# Substitutions in a minibinder against a Bacillales DUF402 protein

The surface covered by this 70-residue minibinder spanned strands, adjoining loops and a stretch of helix on a DUF402 domain-containing protein from Bacillales. All structures and binding outcomes here were computed, not measured in a laboratory.

Target sequence: MHVIERKKRYDGTVTEYRCRLVRRREREMVLLYAIPQPFKLNAASWTVHIPAGTYTVAYYWEHLPYNVYHWRTPAGISLGSYFNIVKDTCIAENCVSYTDMIVDVMVMPNGDYAVLDEDELPAPLDVFENGRVKSSVDQLLRHLDEVMRYLYEETDRLIEAGNIKGIVRL

Starting binder: RRRRWRVRLTKRQMKALGEYLVEEVGGEEAEELLRAAEALLDESVSEDAKRRHRARAEEILAKYFGFNFD

Predicted starting complex, target first:
Amino acid sequence: MHVIERKKRYDGTVTEYRCRLVRRREREMVLLYAIPQPFKLNAASWTVHIPAGTYTVAYYWEHLPYNVYHWRTPAGISLGSYFNIVKDTCIAENCVSYTDMIVDVMVMPNGDYAVLDEDELPAPLDVFENGRVKSSVDQLLRHLDEVMRYLYEETDRLIEAGNIKGIVRL
Amino acid sequence: RRRRWRVRLTKRQMKALGEYLVEEVGGEEAEELLRAAEALLDESVSEDAKRRHRARAEEILAKYFGFNFD
């Protein structure tokens, strides 16, 4: 079953991806898609290498000011987690939509993190959107250990239950 | 300030990452990682040699993927 992930960028541009539905709850959704081409991501002093065929296990919550791309290889190994700071997350029957608020948080497998793209903001982080984006980042960072534990445990559970086709833990 | 989460990888997971690194990045360290992981899976390799292979594999994995094995 496929669901559309609809990202509205801050400049008004809309990007859509067709994803597989992994799990749905009333106000939560988990989607899956395979990264078709390798890429590199610079996060503070780290260059993160994401090979082609890495799966994005994407988590969405209507009540939280973020979503996350949790990256797993076909062997089940986590390569990191990329949190988008967002607003207006809406989960519908065949679509999850949200507005991207420019700032992202990359979390490395070792737990180090970096706040990304602050220099792309039209105003300082503590002023942008009346401080709401700063507040959202602070909320994420305050609960980061709990959120990350949930991502690891829930993703492992979904893999073991056979809900994520294409991942077989070695 | 920064968080450090220790990771454990099985020998097969190290080999899988070596295969990906050779394919996607290439170079001497990618090949070294794959060879080290293969040695860890080889029953004829001594325990002393396996300790050295694991140490080298972990060094390369930390460099390219940000794992913490300490």

Each trial altered the current lead, the best binder up to that point. The starting design had no reliable pose on the target.

## Trial 1: Arg3 to Gln

Glutamine in place of Arg3 left predicted binding about unchanged and was not kept. Neither version of this N-terminal loop position gave a dependable pose.

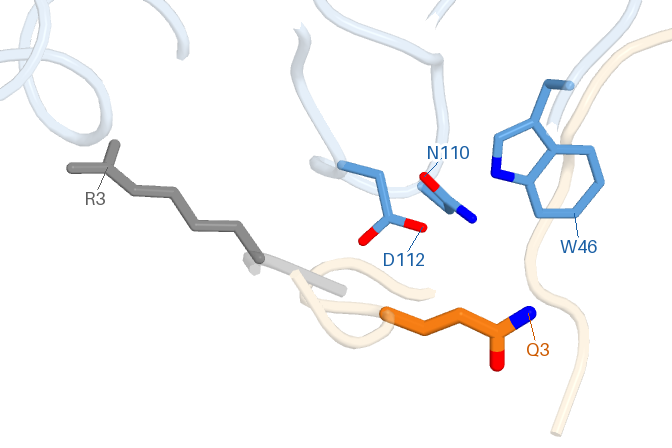
Glutamine (orange) replacing Arg3 (gray, overlaid on the new pose), near target Trp46, Asn110 and Asp112 (blue). Only one of the repeated predictions is pictured each time, with dashes for its possible hydrogen bonds; the description keeps to bonds found in a majority of the models.

## Trial 2: Glu23 to Arg

With arginine in place of Glu23, binding was predicted to be better, and this variant became the current lead. The binder now took a credible pose. Its Arg23, in helix 1, made no consistent target contact, so contacts did not explain the gain.

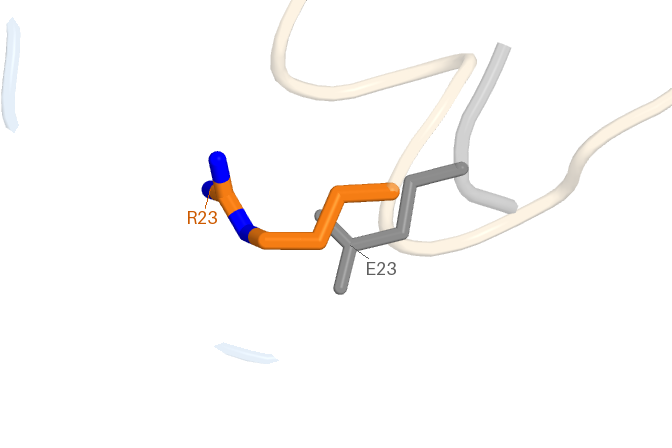
Arginine replacing Glu23, with no target residue close enough to draw.

## Trial 3: Leu9 to Gln, Asn68 to Leu

By the model's reckoning, glutamine in place of Leu9 with leucine in place of Asn68 made a far weaker binder. These loop residues had rested on target Ile77 and Asn110, respectively, and the pose became uncertain. Losing a hydrophobic partner for Ile77 may have mattered, but neither substitution was tested alone.

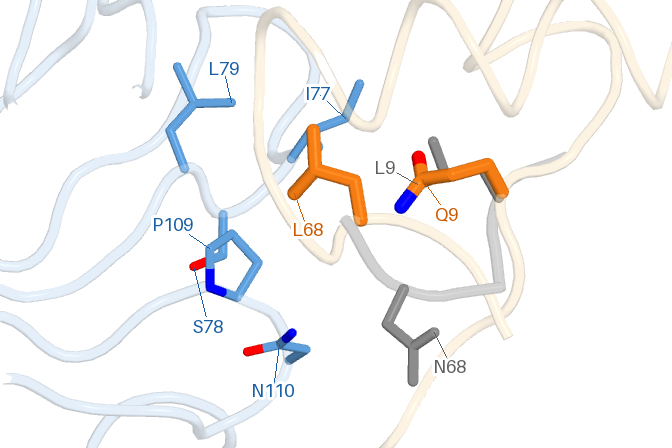
Glutamine replacing Leu9 and leucine replacing Asn68, overlaid on the earlier pose near target Ile77 and Asn110.

## Trial 4: Phe65 to Tyr

Tyrosine in place of Phe65 had essentially no predicted effect and was not kept. In helix 3, the phenylalanine had grazed target His49, Leu79 and Pro109. Tyrosine lay against target Val48 and Leu79 and hydrogen-bonded to the His49 backbone, without evident benefit.

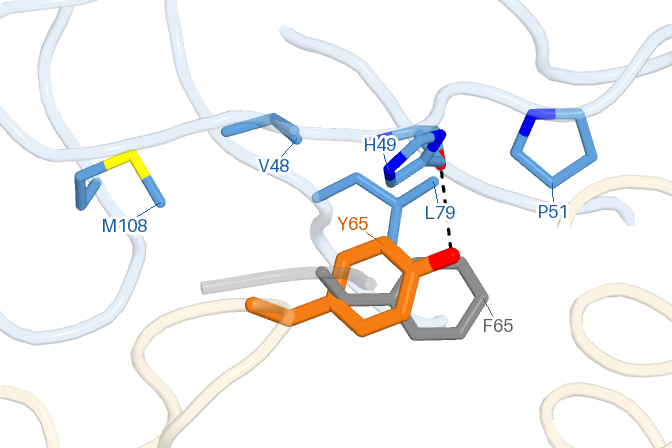
Tyrosine replacing Phe65, near target Val48, His49 and Leu79.

## Trial 5: Val7 to Ile

Compared with the current lead, isoleucine in place of Val7 ranked lower for predicted binding. Both side chains touched target Pro109 from the binder's N-terminal loop, leaving the decline unexplained.

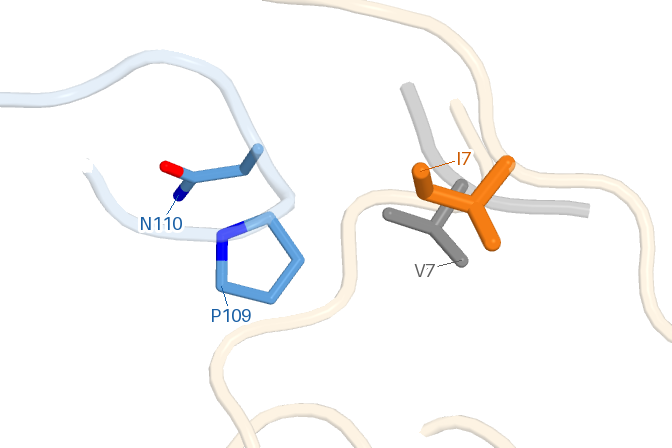
Isoleucine replacing Val7, beside target Pro109 and Asn110.

## Trial 6: Leu17 to Tyr

Tyrosine in place of Leu17 was predicted to make a poorer binder. The helix 1 leucine had leaned on target Ile77, whereas the variant could not be placed reliably. A bulky ring with a polar tip perhaps suited this aliphatic contact less well.

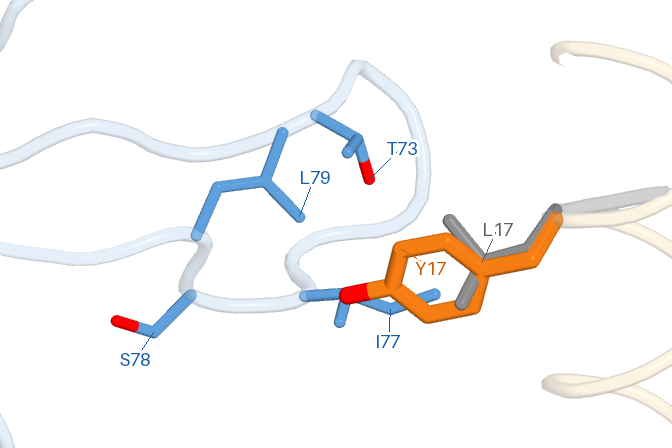
Tyrosine replacing Leu17, overlaid on the earlier pose near target Ile77 and Leu79.

## Trial 7: Phe65 to Lys

Lysine in place of Phe65 greatly weakened modelled binding and left no trustworthy pose. Although the ring's contacts had been light, a charge was probably unwelcome beside nonpolar target Leu79 and Pro109.

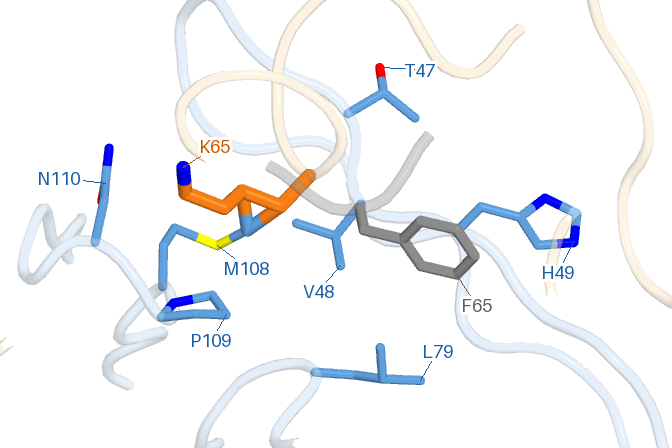
Lysine replacing Phe65, near target His49, Leu79 and Pro109.

## Trial 8: Leu17 to Met

With methionine in place of Leu17, expected binding was comparable, and the current lead stayed. Methionine preserved the contact with target Ile77, suggesting that a flexible nonpolar chain fitted where tyrosine had not.

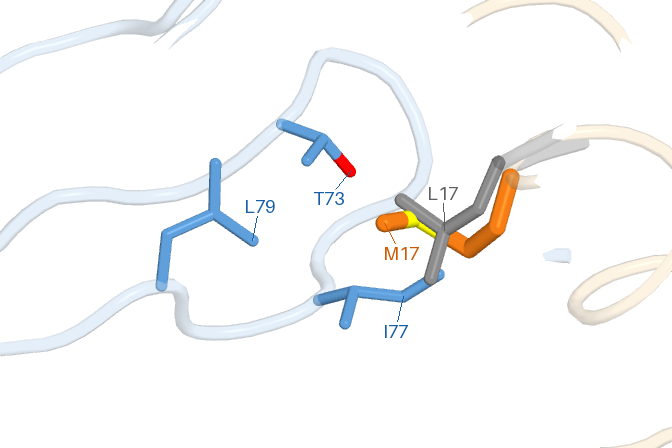
Methionine replacing Leu17, near target Thr73, Ile77 and Leu79.

## Trial 9: Phe65 to Gln

The model judged the variant with glutamine in place of Phe65 a weaker binder. The ring's glancing contacts gave way to an uncertain pose. As with lysine, a flexible polar chain seemed a poor substitute for an aromatic ring.

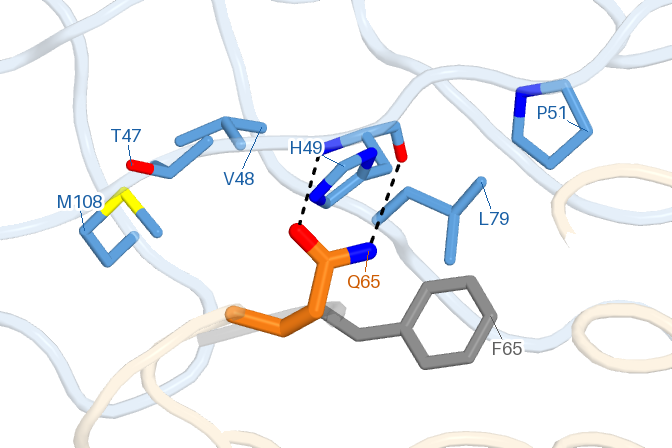
Glutamine replacing Phe65, near target Val48, His49 and Leu79.

## Trial 10: Tyr20 to Arg

Arginine in place of Tyr20 was strongly favorable for predicted binding and joined Arg23 in the current lead. Both old and new side chains met target Pro51 from helix 1, but other contacts shifted. Binder Leu21 gained contact with target His49 while binder Tyr64 lost its packing there, and binder Glu24 formed hydrogen bonds to target His49 and the Ala52 backbone. The benefit thus appeared indirect, perhaps from better seating of the helix.

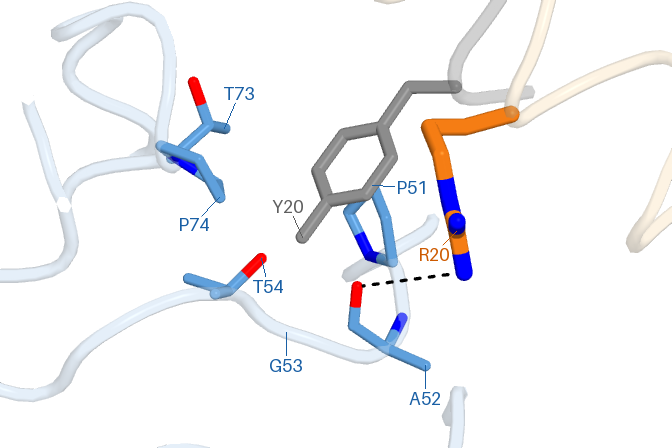
Arginine replacing Tyr20, near target Pro51, Ala52 and Pro74.

## Trial 11: Phe67 to Tyr

Benchmarked against the current lead, tyrosine in place of Phe67 ranked lower for computed binding. This C-terminal loop residue gained a hydrogen bond to the target Ser78 backbone and still touched Pro109, but left Ile77 and Leu79.

Elsewhere, binder Val7 reached target Tyr152, while binder Trp5 and Leu9 lost packing against target Asn110 and Ile77, respectively. Binder Gln13 also lost its hydrogen bond to the target Ala75 backbone. Accommodating the hydroxyl apparently cost more than it returned.

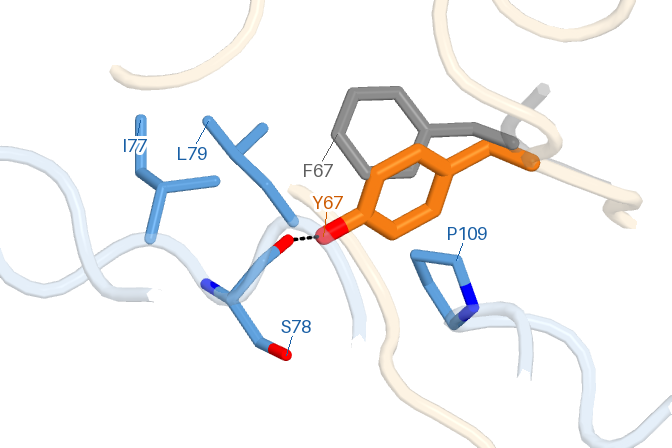
Tyrosine replacing Phe67, near target Ile77, Ser78, Leu79 and Pro109.

## Trial 12: Gln13 to Tyr

Tyrosine in place of Gln13 was predicted to leave a far poorer binder, with no settled pose. From helix 1, glutamine had touched target Ile77 and hydrogen-bonded to the Ala75 backbone, a geometry the rigid ring probably could not reproduce.

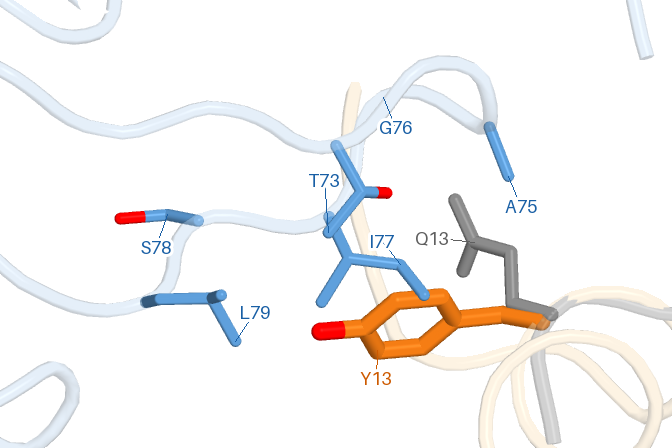
Tyrosine replacing Gln13, overlaid on the earlier pose near target Ala75 and Ile77.

## Trial 13: Val7 to Ile

Isoleucine in place of Val7, now tried with binder Arg20 present, sharply weakened predicted binding. Valine had nestled against target Pro109 and Asn110, while the variant's placement was unreliable. Two losses with isoleucine suggested little room for an extra carbon.

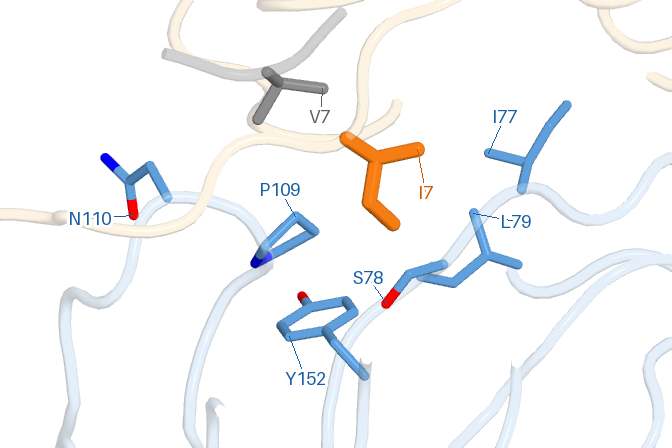
Isoleucine replacing Val7, overlaid on the earlier pose near target Pro109 and Asn110.

## Trial 14: Trp5 to Leu

With leucine in place of Trp5, binding was expected to be much poorer, and the pose became doubtful. This loop tryptophan had covered target Asn110, Gly111, Met148 and Tyr152, hydrogen-bonded to the Pro109 backbone, and paired its own backbone with that of Asn110. Leucine probably offered too little surface to span the patch.

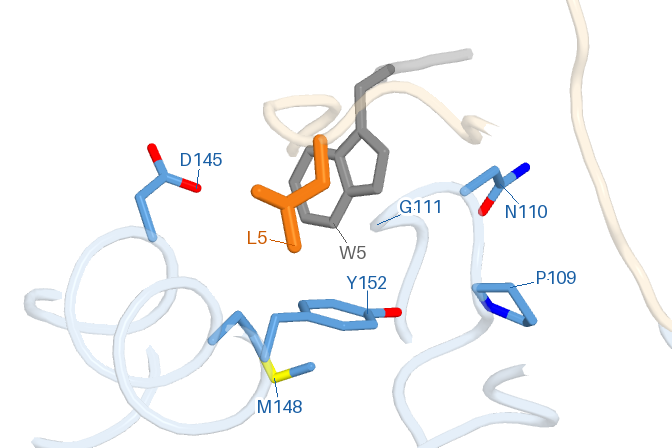
Leucine replacing Trp5, near target Asn110, Met148 and Tyr152.

## Trial 15: Arg3 to Lys, Phe65 to Leu

By the model's estimate, lysine in place of Arg3 with leucine in place of Phe65 gave a much weaker binder, lacking a clear pose. Arginine had made a salt bridge to target Asp145 and a backbone hydrogen bond with Asp112, while phenylalanine had contacted target His49 and Pro51. Preserving charge and hydrophobicity was not enough, though either substitution could have been responsible.

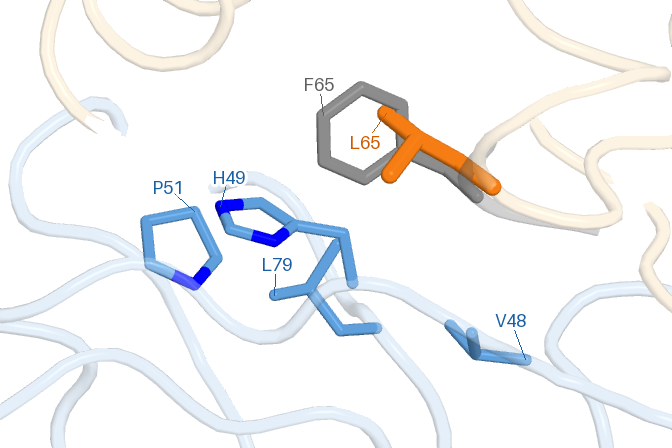
Leucine replacing Phe65, overlaid on the earlier pose near target His49 and Pro51.

## Trial 16: Trp5 to Phe, Phe65 to Tyr

Phenylalanine in place of Trp5 with tyrosine in place of Phe65 was favorable for modelled binding, and both entered the current lead. Binder Phe5 gave up the hydrogen bond to target Pro109, retained tryptophan's other contacts, and added target Asp145 and Arg149. Binder Tyr65, like its predecessor, lay against target His49 and Pro51. Tyrosine alone had been neutral, but in an earlier design, so the credit could not be assigned.

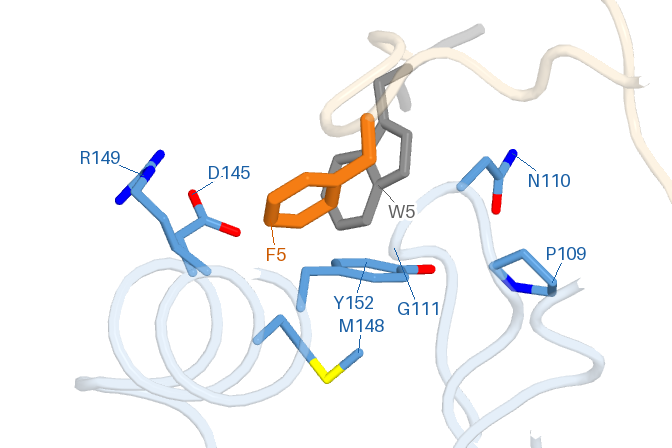
Phenylalanine replacing Trp5, near target Asp145, Met148, Arg149 and Tyr152.

## Trial 17: Glu24 to Asn

Set against the current lead, asparagine in place of Glu24 ranked far lower for predicted binding and yielded no dependable pose. The helix 1 glutamate had touched target Pro38, His49 and Pro51, hydrogen-bonding to His49 and the Ala52 backbone. The shorter, neutral asparagine presumably could not sustain this network.

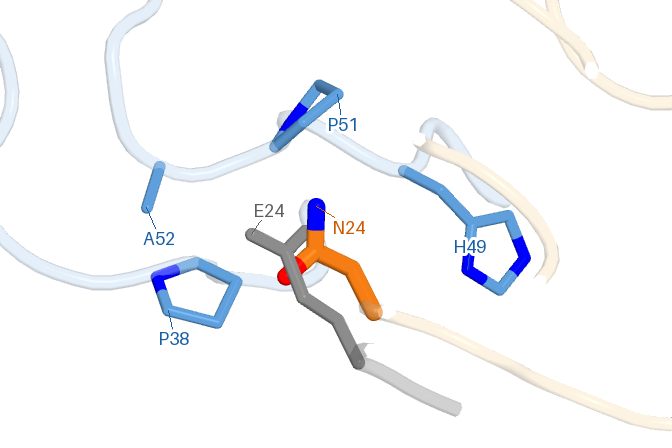
Asparagine replacing Glu24, near target Pro38, His49, Pro51 and Ala52.

## Trial 18: Glu24 to Asn, Tyr65 to Gln

Asparagine in place of Glu24 with glutamine in place of Tyr65 was predicted to make a far poorer binder, again without a secure pose. Both original residues had engaged target His49 and Pro51. Asparagine alone had already caused a large loss, so glutamine's share remained unknown.

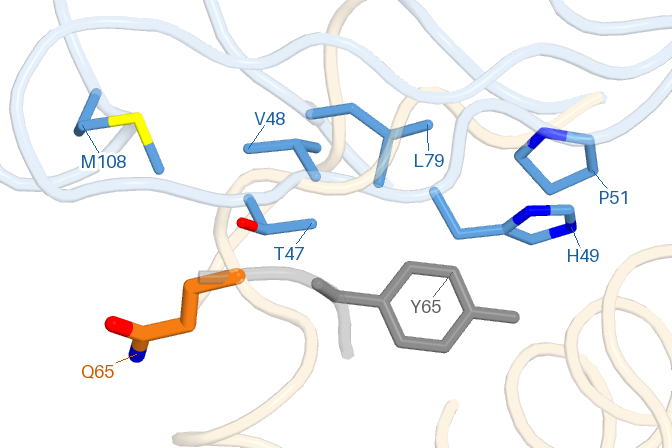
Glutamine replacing Tyr65, overlaid on the earlier pose near target His49 and Pro51.

## The resulting design

The best design came from trial 16 and carried Phe5, Arg20, Arg23 and Tyr65. Its predicted binding was far better than that of the starting design, and its interface was confidently modelled.

Final binder: RRRRFRVRLTKRQMKALGERLVREVGGEEAEELLRAAEALLDESVSEDAKRRHRARAEEILAKYYGFNFD

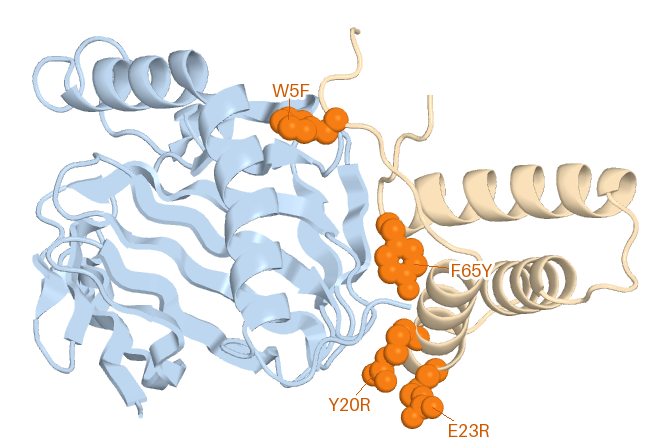
The final complex, with the target pale blue, the binder pale orange and the substituted side chains as orange spheres.

## What this target wanted from a binder

In the binder's N-terminal loop, the predictions favored an aromatic ring at position 5, between target Asn110 and the helix bearing Met148 and Tyr152, and a compact valine at 7. In the final model, binder Arg4 supplied a salt bridge to target Asp145, and binder Thr10, Arg12 and Gln13 met target Leu170.

Around target Ile77, the favored binder had leucine at 9, a hydrogen-bonding glutamine at 13, leucine or methionine at 17, and phenylalanine at 67. Near target His49 and Pro51, the predictions favored arginine at binder position 20, glutamate at 24, and phenylalanine or tyrosine at 65. Arginine at 23 helped without a steady contact.

The substitutions to avoid, by these predictions, were leucine at binder position 5, isoleucine at 7, tyrosine at 13, 17 or 67, asparagine at 24, and lysine or glutamine at 65.